Fitting an antibody Fv to a phasin protein

A glutamine on a helix of the target, a phasin protein from an unclassified Marinobacterium, sits among the heavy-chain loops of the starting antibody, making hydrogen bonds and packing contacts alike. Nothing here has been assayed: the structures and all effects on binding are a model's predictions.

Target: MFQDMTKLFEQSVESFQELAKVQQEMLQRITNQQIEYTQQCIQATMNQANSLQGLKSPEEFIEAQKEYTQRLEAALKAAAEQNMKTVQNAQEEIQKIASQSMGGK

Starting Fv: VH: QVQLQQSGAELMKPGASVKISCKATGYTFTDYYMEWVKQRPGHGLEWIGEINPLLDATNYNEKFKGKATFTADTSSNTAYMQLSSLTSEDSAVYYCARRDPPGGNTIDYWGQGTSVTVSS VL: DIKMTQSPSSMYASLGERVTITCKASQDIFREISWFQQKPGKSPKTLIYRAKNLADGVPSRFSGSGSGQDYSLTISSLEYEDMGIYYCLQNFLLPFTFGSGTKLEIK

Co-folded model of the target and the binder:
């Protein structure tokens, strides 16, 4: 009777520690993603500023700014998709851990 | 199917520059980063840096700043690495490799390698 | 920079033997580690990503494990085609850094 409860407690602690690791890894990955995307966007803005120095007409300027804006929007969408994938991967791992602890239903 | 096709072997004189190409097929070129890796006999693998073709953004290993320069041509789906001021220490096999965007962080496909030999 | 200490540098093993290669990172890398196999004259091939995930087309005898600073690659039953050099790579923080490699030979 007490042996069964002690074993259940030990299994619960192990499962909690595994879940905490998954959550920590997810948060660290999201943090790194945000830092990298921010640094890349800053670099892209500087590259755009340099490329504009070679343009001679309002039409060329407008087209360059439109293309830059489209690329920046695509990058921000990619960042959001990767954040979502990071969360989804963590959720799948959490469900896997929960299934192993529950032994079924 | 994903393929990274690199340009052919190069025999170079000291002080020259070389430009290695890496043509990507089988995926959307701007969705992934391109990594560059150096392999010398006895030195293993060494990360040179990367480029994000979507934003034309680069990251260099500090050891290779001033040595390597990355570019990407999104109209031809080709990444380039230029090595300047070649010395015998630059003799190596150079690989391009595809990396997932931030959040994936997985190198999944490698080019066949480009041998650069710098003769005296 | 994050240093990856890979061991052993070389090893001999018999067919069917269980083989384990280890990498220790100089700091926590939160399971952002990949494993690669390189056969003579070939480019590297990705085996494992994010510490434990098997890449497409890689035989199930390969597995990865570890957390924090300590990671390992295991081949459950060695086959002739597994000969080559194995590298770990931390892809947690730039600059990405490789382990020094492990040459695996069959007796």

That glutamine is target Gln40. Numbering runs sequentially along each chain, not by an antibody scheme. Each candidate is built from, and compared with, the parent sequence, meaning the best design so far.

Q: Heavy-chain Asn52 hydrogen-bonds to target Gln40. Does N52H lose or gain affinity?

A: It loses a great deal of predicted affinity and is dropped. The model finds no reliable placement for the antibody. The bulkier histidine ring probably cannot reproduce the close amide pairing.

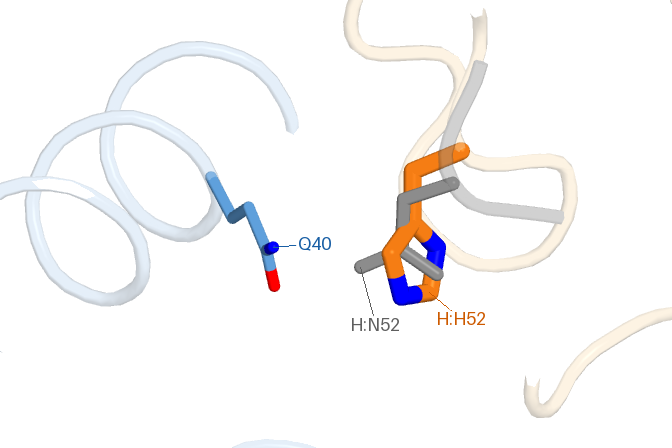
Heavy-chain N52H beside target Gln40, with the old side chain gray, the new one orange and the target blue. Here and below, any dashes link polar atoms that lie close in one sampled model; the text counts only contacts that most of the models share.

Q: Light-chain Lys52 forms a salt bridge with target Glu93. What's the verdict on K52H?

A: Neutral: predicted binding is about the same, so lysine stays. Histidine only grazes target Glu93 and Lys96, while light-chain Arg50 gains contact with target Asn89. The bridge may be worth little, or the new contact may offset its loss.

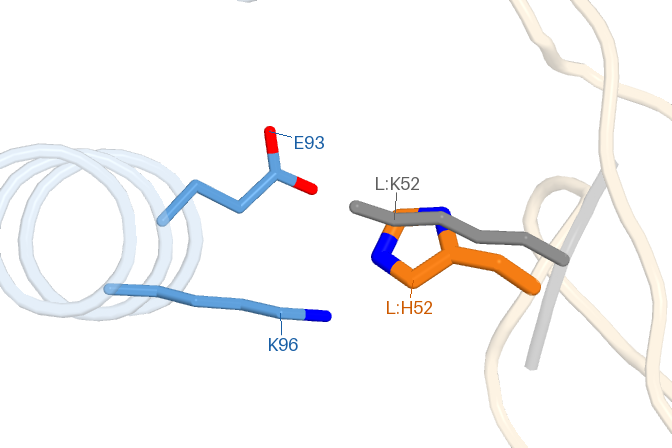
Light-chain K52H with target Glu93 and Lys96.

Q: Heavy-chain Gly104, in CDR-H3, just brushes target Gln82. Does G104D hold the target more tightly?

A: Yes, according to the model, and this candidate becomes the parent sequence. Asp104 hydrogen-bonds to target Asn89 and makes a backbone hydrogen bond with target Arg29. These links probably anchor the loop, outweighing a salt bridge lost between light-chain Arg31 and target Glu93.

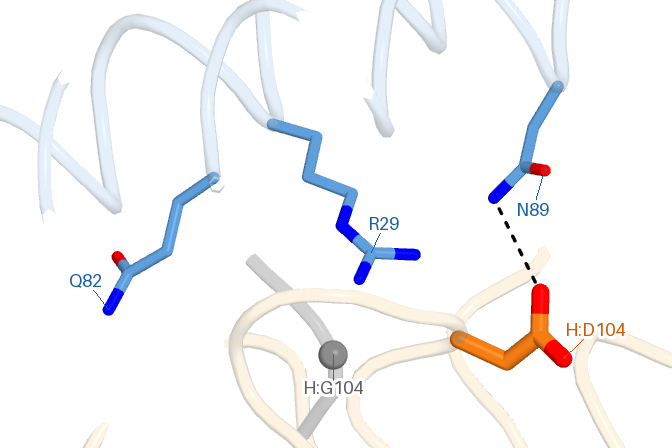
Heavy-chain G104D with target Arg29, Gln82 and Asn89.

Q: Heavy-chain Tyr32 has no lasting contact with the target. True or false: Y32F would boost affinity.

A: False; predicted affinity stays level, and tyrosine remains. Phenylalanine does not engage the target either, so the hydroxyl it lacks seems unimportant.

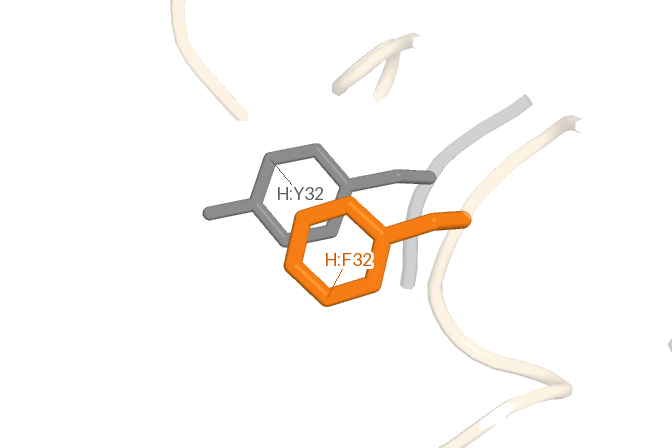
Heavy-chain Y32F, with no target residue near enough to draw.

Q: Light-chain Leu94, in CDR-L3, also lacks a steady partner on the target. Does L94K lose or gain affinity?

A: It gains predicted affinity and joins the parent sequence. Lys94 forms a salt bridge with target Glu36. That glutamate lies close to heavy-chain Glu50, so a long, positive side chain may also ease the repulsion between the two acids.

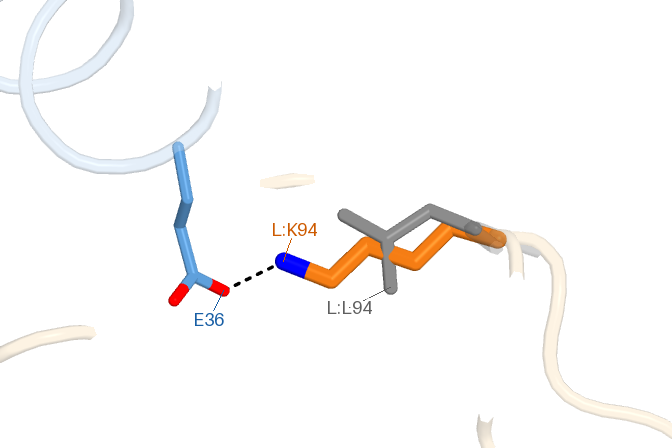
Light-chain L94K with target Glu36.

Q: Heavy-chain Leu55 rests against target Gln40, Ala44 and Ala75. Light-chain Phe92 lies on target Gln28 and has a backbone hydrogen bond to target Asn32, which light-chain Leu93 skims. What's the verdict on heavy-chain L55F + light-chain F92G + light-chain L93G?

A: Unfavourable, with weaker predicted binding, so none is kept. Phe55 adds contacts with target Cys41 and Leu72. Gly92 keeps the backbone bond but loses target Gln28, and Gly93 makes no steady contact. Lost packing and a floppier light-chain loop could be responsible, though the mutations cannot be judged separately.

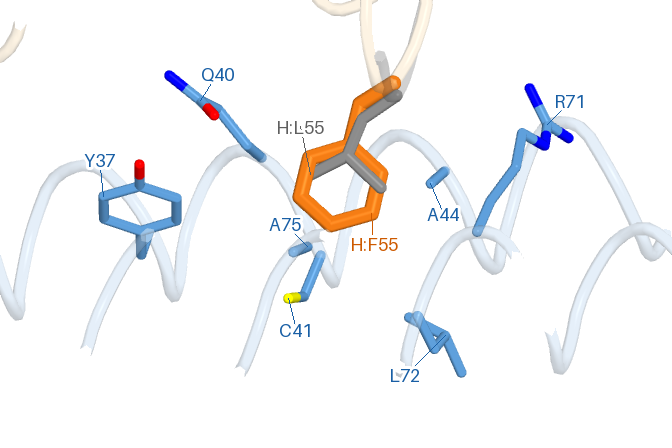
Heavy-chain L55F among target residues including Gln40, Cys41, Ala44, Leu72 and Ala75.

Q: Heavy-chain Pro102 sits against target Gln82, while heavy-chain Thr106 and light-chain Phe96 have no regular target contact. Does heavy-chain P102L + heavy-chain T106A + light-chain F96W grip more tightly?

A: Yes, the modelled grip tightens, and all three are carried forward. Leu102 covers target Glu81 as well as Gln82, and heavy-chain Asn105 gains a hydrogen bond to the latter. Ala106 and Trp96 still have no steady partner. A better-seated CDR-H3 is plausible, but no single mutation can take the credit.

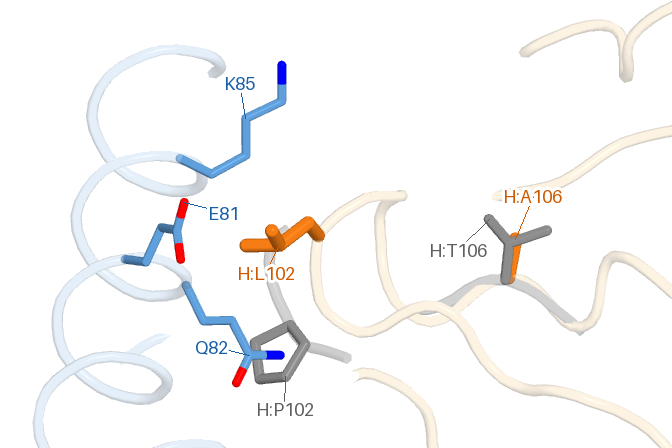
Heavy-chain P102L + T106A near target Glu81, Gln82 and Lys85, with the old binder laid onto the new pose.

Q: In this updated parent sequence, heavy-chain Tyr32 still makes no steady target contact. True or false: Y32F would now raise affinity.

A: False; computed affinity hardly moves, and the mutation is left out. Phe32 again stays clear of the target. Heavy-chain Pro101 loses its packing against target Gln82 at no evident cost.

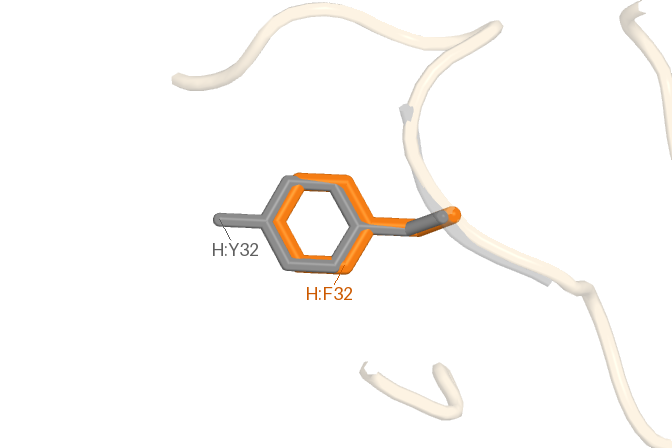
Heavy-chain Y32F, with no target residue in drawing range.

Q: Heavy-chain Arg99 makes a salt bridge with target Glu36. Does R99P lose or gain affinity?

A: It loses predicted affinity, so arginine stays. Proline makes no lasting target contact, and heavy-chain Asn105 loses its bond to target Gln82, although CDR-H2 picks up some contacts. Removing the charge probably hurts, and proline may also distort the base of CDR-H3.

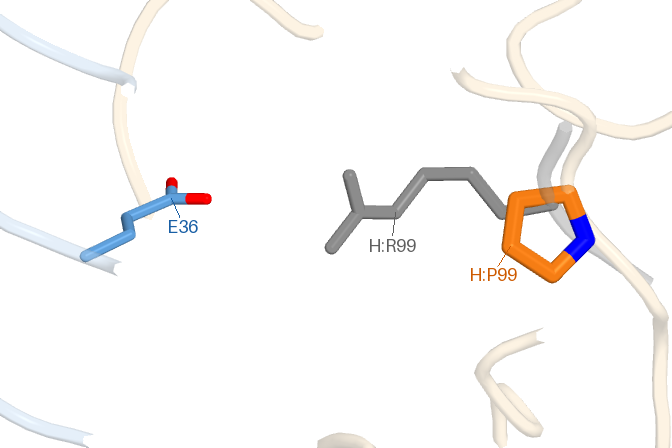
Heavy-chain R99P with target Glu36.

Q: Heavy-chain Ala57 is tucked against target Gln40. What's the verdict on A57Y?

A: Unfavourable: modelled binding weakens, and alanine is retained. Tyrosine touches target Gln40 and Gln43, but heavy-chain Asn52 loses its packing against the former and heavy-chain Thr58 a hydrogen bond to the latter. The large ring seems to crowd its neighbours.

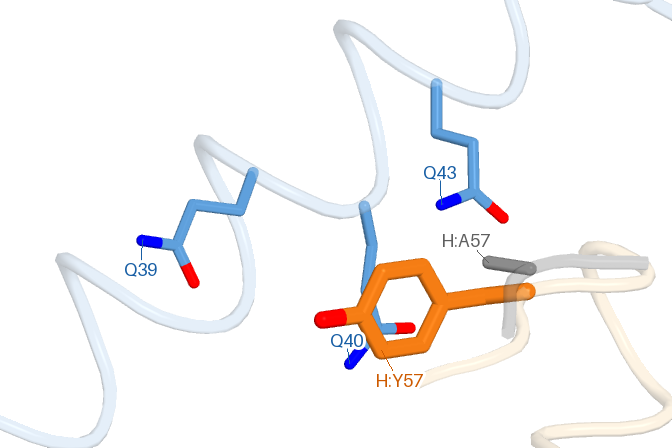
Heavy-chain A57Y with target Gln39, Gln40 and Gln43.

Q: Heavy-chain Tyr32 and Asp100 have no steady target partners, and light-chain Leu93 only grazes target Asn32. Does heavy-chain Y32F + heavy-chain D100N + light-chain L93N hold on more tightly?

A: Seemingly not; the predicted grip stays similar, and the parent sequence stands. The new residues engage the target as little as the old ones, which may explain the result. Light-chain Arg50 no longer sits near the like-charged target Arg29, without a net benefit.

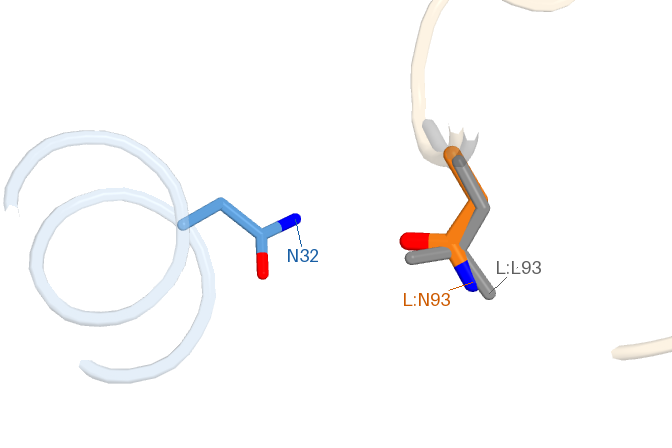
Light-chain L93N with target Asn32.

Q: Heavy-chain Asp104 hydrogen-bonds to target Asn89. True or false: D104Q would boost affinity.

A: False; predicted affinity goes down, and aspartate is kept. Glutamine loses that bond and merely brushes target Arg29, while heavy-chain Asn105 lets go of target Gln82. Since aspartate beats both glycine and glutamine, a short, negative side chain appears to suit this spot near the target's arginine.

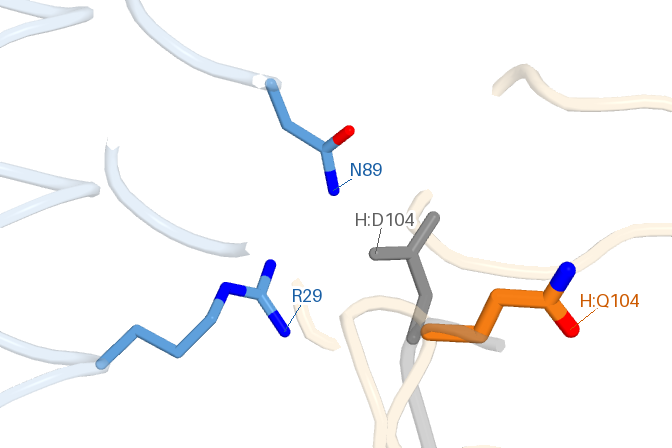
Heavy-chain D104Q with target Arg29 and Asn89.

Q: Heavy-chain Tyr33 lies against target Glu36 and Gln40, hydrogen-bonding to the latter. Heavy-chain Leu54 covers target Ala74 and Ala75, and heavy-chain Leu102 covers target Glu81 and Gln82. Does heavy-chain Y33N + L54Y + L102I lose or gain affinity?

A: It loses heavily in the prediction and is discarded. Asn33 scarcely reaches the old partners, Tyr54 shifts to target Arg71 and Ala74, and Ile102 keeps leucine's contacts. CDR-H3 also loses hydrogen bonds to target Gln82 and Asn89. The missing Tyr33 ring is a likely cause, but this candidate does not isolate it.

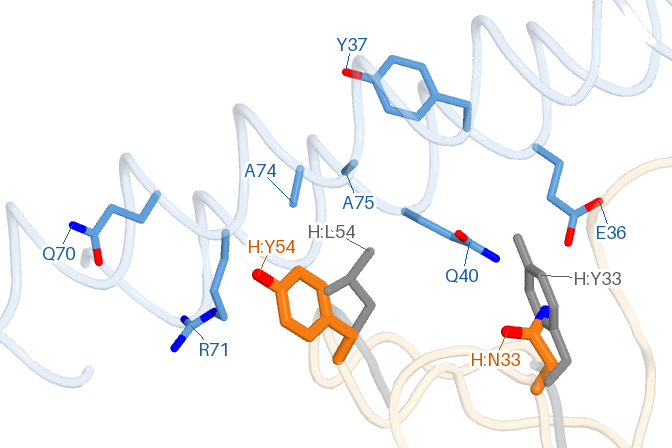
Heavy-chain Y33N + L54Y with target residues including Glu36, Gln40, Arg71, Ala74 and Ala75.

Q: Heavy-chain Leu55 nestles among target Gln40, Ala44 and Ala75. What's the verdict on L55Q?

A: Strongly unfavourable, with far weaker predicted binding, so leucine stays. The antibody adopts a different pose, in which Gln55 just skims target Ile35. The alanine-lined patch probably needs a nonpolar partner, since burying an amide without hydrogen bonds is costly.

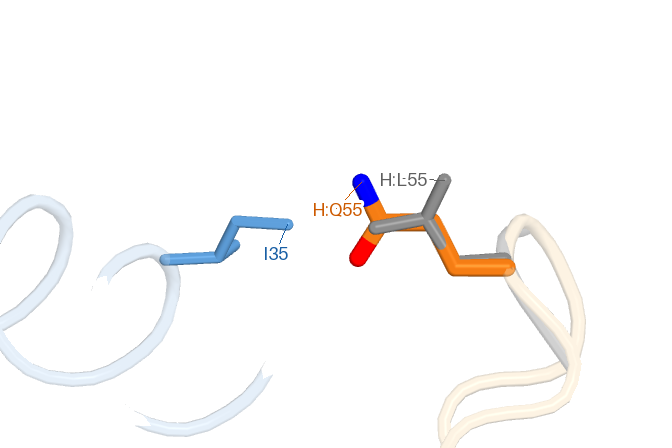
Heavy-chain L55Q with target Ile35, the old binder laid onto the new pose.

Q: Heavy-chain Tyr33 and Leu55 both press on target Gln40, and light-chain Glu32 forms a salt bridge with target Arg29. Does heavy-chain Y33N + heavy-chain L55P + light-chain E32L hold the target more tightly?

A: No; the modelled grip loosens greatly, and the candidate is set aside. The pose changes, leaving Asn33 and Pro55 without steady contacts and placing Leu32 against target Arg71. Losing a ring, a nonpolar anchor and a charge pair together probably undoes the original fit, though their shares are unknown.

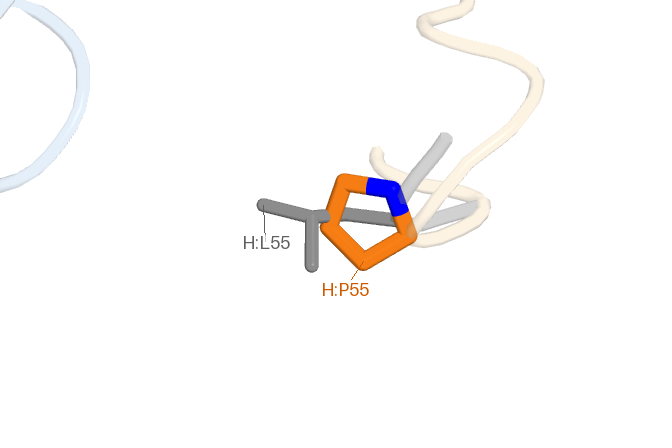
Heavy-chain L55P, with the old binder laid onto the new pose and no target residue near enough to draw.

The best design carries heavy-chain P102L + G104D + T106A and light-chain L94K + F96W. It is predicted to bind far better than the starting Fv, and its interface is modelled with confidence.

Final Fv: VH: QVQLQQSGAELMKPGASVKISCKATGYTFTDYYMEWVKQRPGHGLEWIGEINPLLDATNYNEKFKGKATFTADTSSNTAYMQLSSLTSEDSAVYYCARRDPLGDNAIDYWGQGTSVTVSS VL: DIKMTQSPSSMYASLGERVTITCKASQDIFREISWFQQKPGKSPKTLIYRAKNLADGVPSRFSGSGSGQDYSLTISSLEYEDMGIYYCLQNFLKPWTFGSGTKLEIK

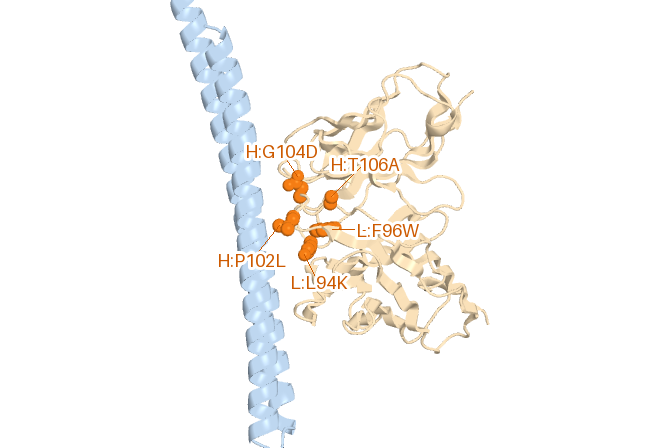
The whole final complex, with the target pale blue, the binder pale orange and the side chains that differ from the start as orange spheres.

Around target Gln40, the predictions favour a close fit from the heavy chain: a compact amide at 52, a nonpolar leucine at 55, a small residue at 57 and probably tyrosine at 33. Target Glu36 is best met by positive charges, from heavy-chain Arg99 and light-chain Lys94. Near target Arg29 and Asn89, a short acid at heavy-chain 104 is preferred. Heavy-chain Leu102 against target Glu81 and Gln82 is supported only together with heavy-chain Ala106 and light-chain Trp96.

The predictions argue against added bulk at heavy-chain 52 or 57, a polar residue at heavy-chain 55 and proline at heavy-chain 99. Light-chain Glu32 and Phe92 seem worth keeping, although each was changed only in combination. Heavy-chain Tyr32 and light-chain Lys52 tolerate the mutations tried, with no predicted gain.